# Fitting a minibinder to an OmpA family protein

The site on this OmpA family protein from Thalassobaculum poses a mixed chemical problem. Nonpolar side chains lie among positive charges on a helix, with a β-strand alongside, so a binder has to accommodate greasy surface, charge and polar backbone all at once.

Target sequence: MPKRQEATPASAPVATTSSPAPQPSSQSASGDTTRIAFPGGQSQLPGDAAAKLDPVIAKLKEDSGLRLQLMAYANGDQDGANKARRLSLSRALAVRAYLIDNDIASTRMDVRALGNRADDGPADRVDLVVINR

Starting 90-residue minibinder: SKKEIKELKEKLKIAKQLKKDIKKGKYTKEFFANLLLVAEDLDADEEFGALAYITGDQAEEVFKIVFEVIEIKIKKLIKRLKKKLKEAEQ

Backbone model:
């Protein structure tokens, strides 16, 4: 009678709950937001943009599963909403062009030109929101 | 007036540069700044709206389609500015 020494070792990888990222920690696989403030009325990248954008570029290069949402805003009242949207678009596309020049694939970036709809923070800005697929 | 002529000449210069950039497919941050300077003269709110919400997967095709239309509108703007400039200089 052959001996069954089946300790079932193939069926018990104990690491199944090794989701060692404890789910109670605020799990934000894409919780990073980088904010670039713009002078009023301008869409040209400010002088400190590279210092803020370079860490985002490095993060995207380290993890090809990450995407970026460019949320752009511009100051304006209700009568200037179309102008604010056009300014915010120009800001988002300026940041996007910078990232493409730094070898970030354009397919990884979404544009959201939100104009004067900033609820929180400076009205003249672009937020770079890192998103995990 | 002299002020009007100066403004028309500046807009015309910007519009011609935009046309050149679109023809070459050159969409730099300077391009978008220049586009903003003439945006109210282009009657292009639908085109700007299409650019305002772009997923990365769609961006290349959306840019191609949208800037073909914007180029047509820039050509029309150039014609209008040349006519206004000629009339203002008489």

Nothing was measured in a lab: the structures were computed, and so was every effect on binding. Each candidate was made from the best design so far, the baseline, and compared with it. All mutations were in the binder.

At the start, binder helices 2 and 3 lay against the target's helical face, from R86 to A94. Binder A52, I54 and G56 made backbone hydrogen bonds with A113, V111 and M109 of the target strand.

## The helical face

When it came to F48E, predicted binding got much worse. The phenylalanine in helix 3 had rested against target R86 and L89, and the glutamate variant could not be placed with confidence. An acid beside an arginine sounds reasonable, but the loss of nonpolar cover for L89 probably mattered more.

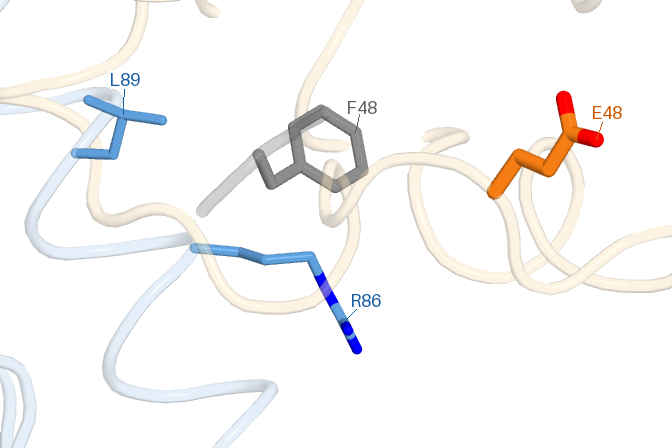
F48E laid onto the earlier pose near target R86 and L89, with the old side chain gray, the new one orange and target residues blue. These views use one predicted model apiece and draw its polar contacts as dashes; the description keeps to bonds found in a majority of the models.

The next candidate combined F48M and D57E, and the prediction was impaired binding. Methionine kept position 48 nonpolar, though more flexible, while D57 in helix 4 had only grazed target R67 and T107. With no reliable pose, neither mutation could be singled out.

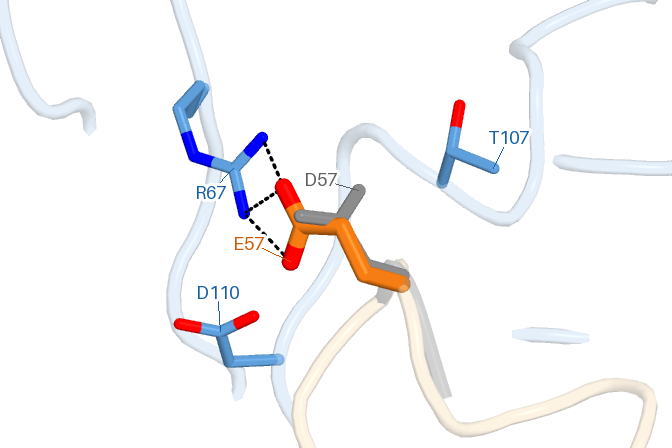
D57E with target R67, T107 and D110.

The modelled interaction benefited greatly from K29A, which became the baseline. Both lysine and alanine packed against target A94 from helix 2, and binder L36 gained a contact with target S90. Removing a long, positive side chain may have let the helix settle against this basic face.

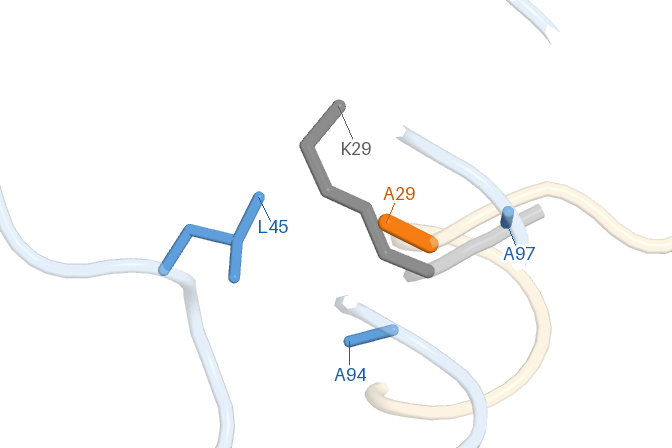
K29A with target L45, A94 and A97.

L36G was a predicted gain and was carried forward. The leucine had touched target R86, L87 and S90, whereas glycine only brushed S90. Binder F32 lost its hydrogen bond to S90 and binder E40 its salt bridge to R86, but F32 now reached target A94 and A97, and binder A29 reached target L45. Less bulk apparently allowed helix 2 to seat differently.

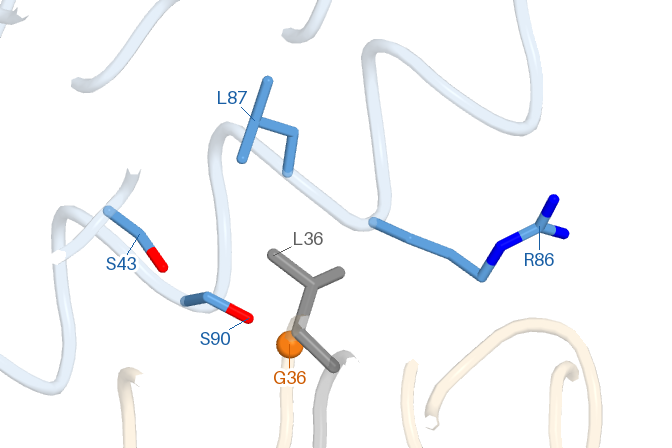
L36G with target S43, R86, L87 and S90.

Together, A52H, D57N and F63T sharply weakened predicted binding. H52 kept the backbone bond to target A113, and N57 stayed marginal to target T107. F63 in helix 4 had packed on target L93 and R96, while threonine scarcely reached R96. That lost cover was a plausible cause, though it was not tested alone.

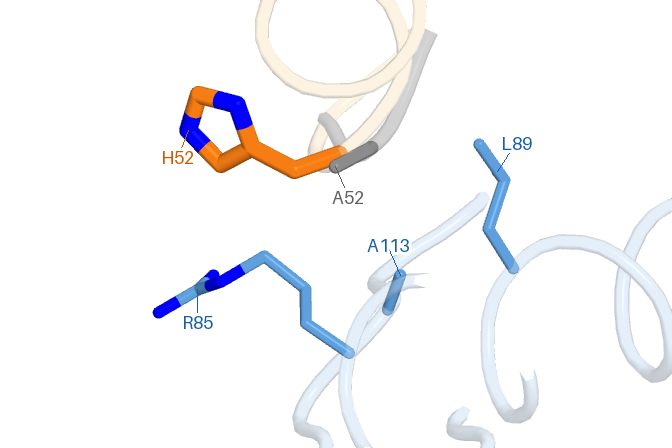
A52H with target R85, L89 and A113.

With F32L, computed binding got far worse. The ring had spanned target L93, A94 and A97, and the leucine variant had no dependable pose. This nonpolar patch seemed to need a broader, flatter side chain than leucine.

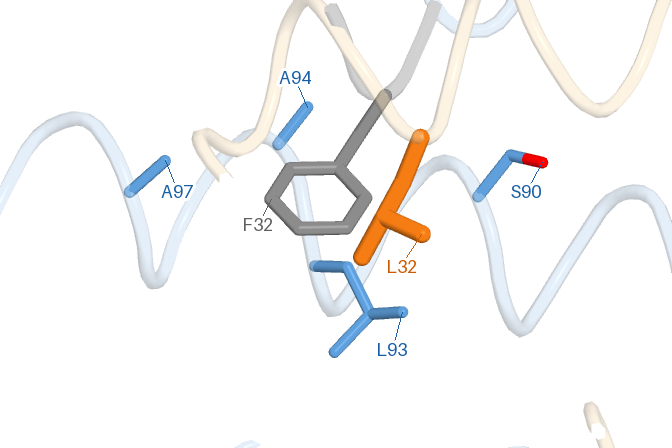
F32L laid onto the earlier pose, with target S90, L93, A94 and A97.

## The strand edge and its surroundings

The binder loop was changed by I54L and T55N, and predicted binding was enhanced, giving a new baseline. L54 kept the packing and backbone pairing with target V111 and added a backbone hydrogen bond to target R112. T55 had only skimmed target M109 and D110, but asparagine also hydrogen-bonded to R112. Either mutation, or both, could have supplied the gain.

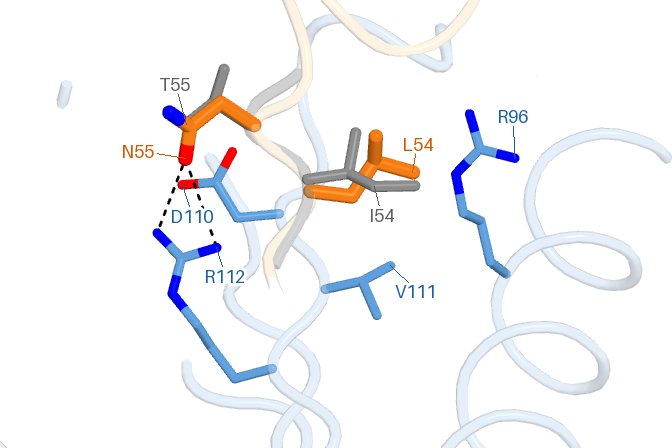
I54L and T55N with target R96, D110, V111 and R112.

The modelled interaction suffered badly in the candidate carrying L54K and A59E. Position 54 lost its contacts with target V111 and R112, and the lysine sat near the like charge of target R96. E59, replacing an alanine that hardly met R96, formed a salt bridge with it and a hydrogen bond to target S106. These evidently did not make up for the disrupted strand pairing.

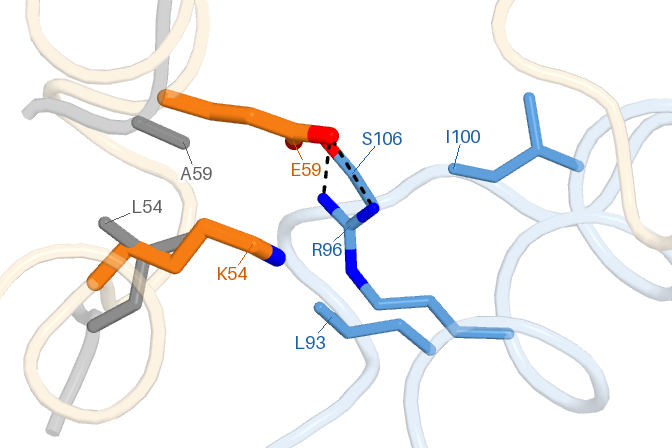
L54K and A59E, with the old binder laid onto the new pose, near target L93, R96, I100 and S106.

E46K was essentially neutral for predicted binding and was not kept. Neither side chain at this helix 3 position held a steady target contact, which may explain why a charge reversal was tolerated. Hydrogen bonds appeared from binder F32 and E60 to target S90 and S106, respectively, without evident benefit.

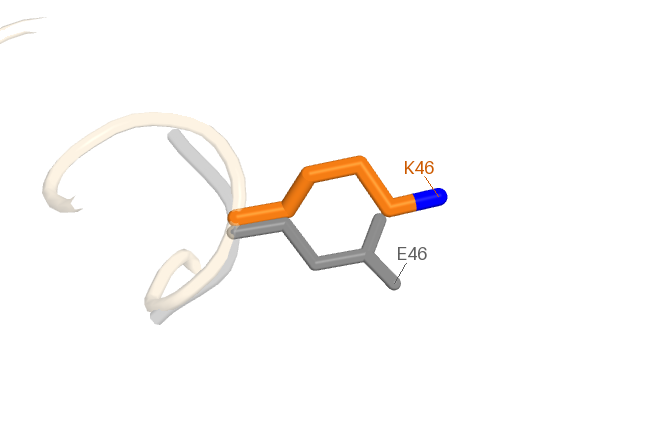
E46K, with no target residue close enough to be drawn.

## Around target R86

Combining G36N, E40D and N55P greatly weakened predicted binding. N36 packed on target L87 and S90, in place of the backbone bond that glycine made to S90 in this baseline. E40 had packed on target R86, and D40 formed salt bridges with both K83 and R86. Proline gave up the hydrogen bond to target R112. Refilling position 36 or constraining the loop could each have outweighed the new charge pairs.

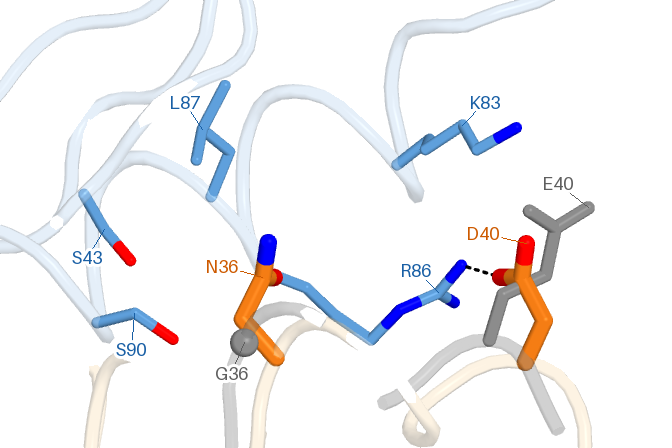
G36N and E40D with target S43, K83, R86, L87 and S90.

As for A39Y in helix 2, computed binding got worse. Tyrosine added target S90 to alanine's contact with R86. Binder E40 gained salt bridges to target K83 and R86, but both it and binder F48 stopped packing on R86. The large ring may have disturbed the fit around that arginine.

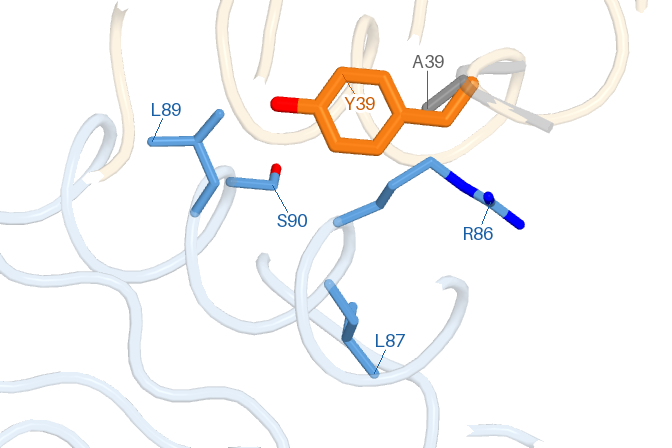
A39Y with target R86, L87, L89 and S90.

## The loop and its flanking helices

The binder was changed by E60D in helix 4, with no net effect predicted, so the baseline stood. The shorter acid turned a glancing contact with target S106 into a hydrogen bond. Such a peripheral bond may be worth little more than the bonds to water it replaces.

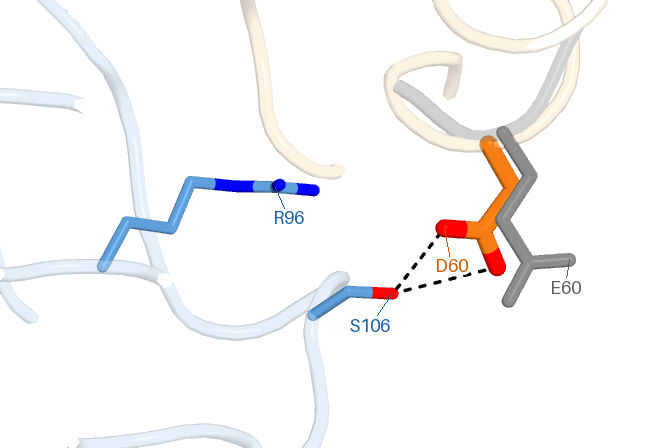
E60D with target R96 and S106.

The modelled interaction suffered with G56Y. Tyrosine packed on target R67 and T107 and kept the bond to D110, but glycine's backbone pairing with target M109 disappeared. A bulky side chain at the start of helix 4 probably kept the two backbones from meeting properly.

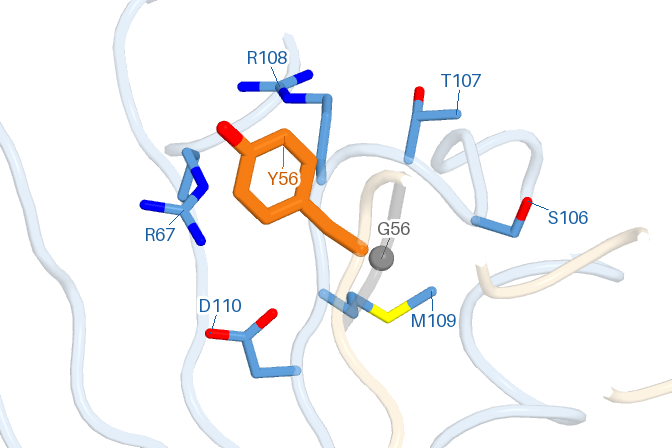
G56Y with target R67, T107, M109 and D110.

Y53D was about neutral in the prediction and was not adopted. Like tyrosine, aspartate packed on target R112, and it added a salt bridge. The charge pair may simply have offset the loss of the ring.

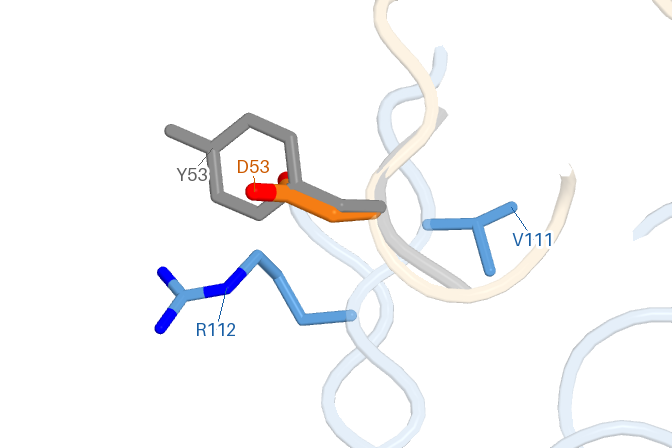
Y53D with target V111 and R112.

A33R with Y53W weakened predicted binding. Position 33 in helix 2 still touched target Q44, and position 53 still lay against target R112, so the contacts did not explain the decline.

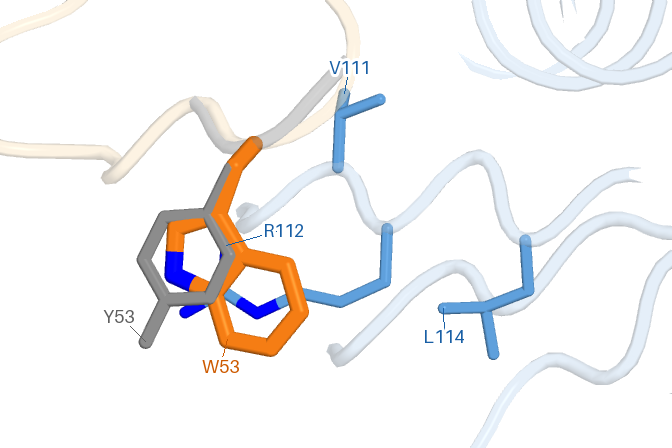
Y53W with target V111, R112 and L114.

For E40D with L51F, computed binding got much worse. D40 again bridged target K83 and R86. Phenylalanine in helix 3 extended leucine's contact with target L89 to L93, and binder Y53 reached target L114. Crowding by the ring was possible, but the added contacts offered no clear explanation.

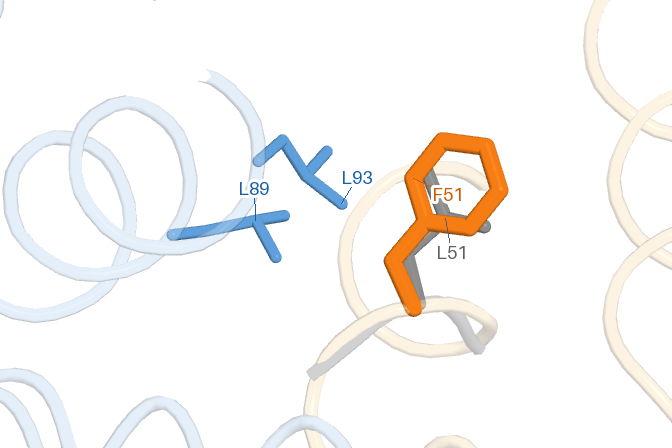
L51F with target L89 and L93.

The loop mutation L54E brought a severe predicted impairment. Leucine had packed on target V111 and made backbone bonds to V111 and R112, while the glutamate variant yielded no trustworthy pose. Since the lysine-bearing candidate had also fared badly, this position seemed to need a nonpolar side chain rather than either charge.

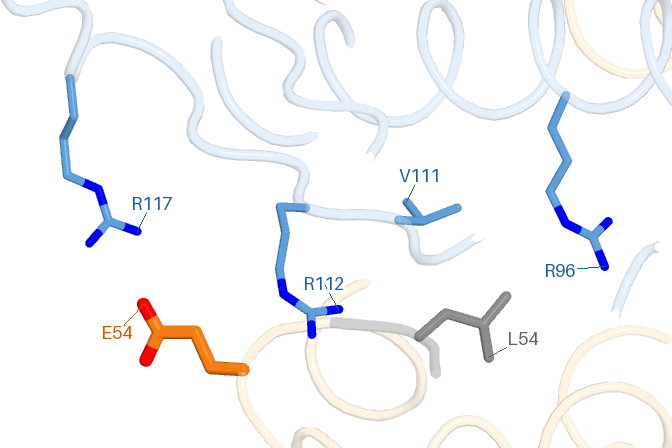
L54E laid onto the earlier pose, with target R96, V111, R112 and R117.

The modelled interaction was essentially unaffected by Y53F, and tyrosine was retained. Phenylalanine kept the contact with target R112 and added L114. As with aspartate, the result suggested that this position tolerated varied chemistry.

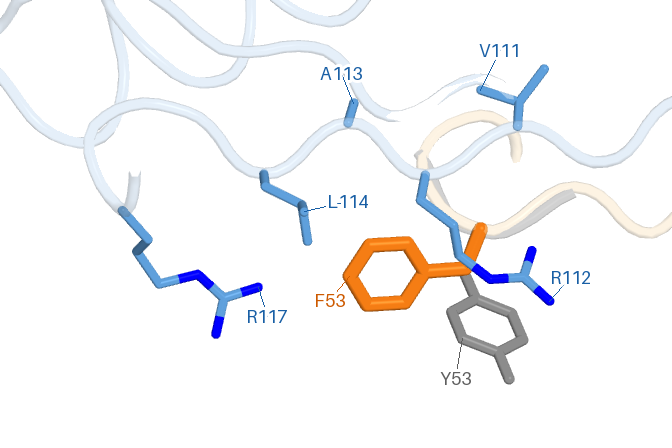
Y53F with target R112, L114 and neighbouring residues.

A39L, E40D and F48V together were a predicted gain and became the baseline. L39 packed on target R86 as alanine had, D40 added salt bridges to target K83 and R86, and V48 preserved phenylalanine's contacts with target R86 and L89. A larger residue at 39 may have complemented a smaller one at 48. None could be credited alone, and E40D had already appeared in two much poorer candidates.

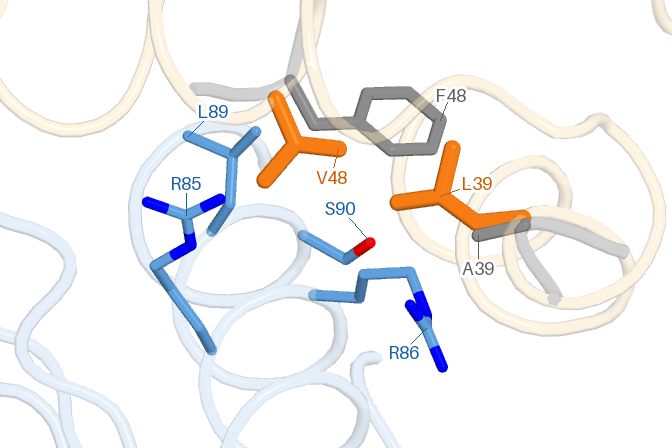
F48V and A39L with target R85, R86, L89 and S90.

## What the target asks of a binder

That candidate was the best overall, with a confidently modelled interface and far better predicted binding than the start. It carried K29A, L36G, A39L, E40D, F48V, I54L and T55N.

Final sequence: SKKEIKELKEKLKIAKQLKKDIKKGKYTAEFFANLGLVLDDLDADEEVGALAYLNGDQAEEVFKIVFEVIEIKIKKLIKRLKKKLKEAEQ

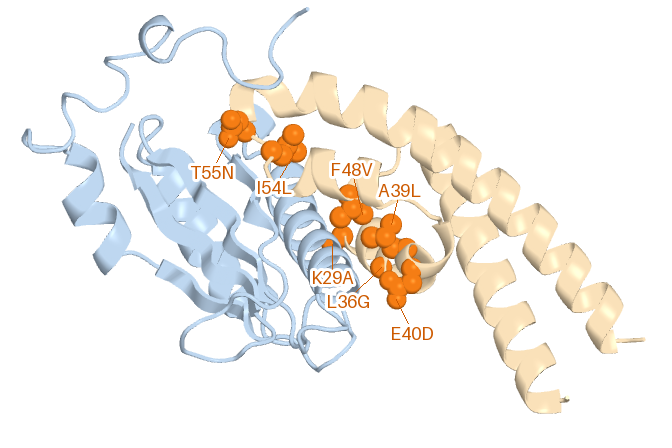
The final complex, with the target pale blue, the binder pale orange and side chains that differ from the start as orange spheres.

On the helical face, the predictions favored phenylalanine at binder position 32 over target L93, A94 and A97, with small residues at 29 and 36. Target R86 and L89 were best served by nonpolar side chains of moderate size at binder 39, 48 and 51, with the acids D40 and D45 pairing with R86, and D40 also with K83.

Along the strand, the predictions favored backbone pairing from binder 52, 54 and 56 to target A113, V111 and M109. The best arrangement had leucine at 54, asparagine at 55 bonding to target R112, and glycine at 56. Binder positions 46, 53 and 60 accepted the single mutations tried.

The predictions argued against charge at binder 54, glutamate at 48, leucine at 32 and tyrosine at 39 or 56. Extra salt bridges were no guarantee of improvement, and were not worth pursuing at the expense of nonpolar packing or backbone pairing.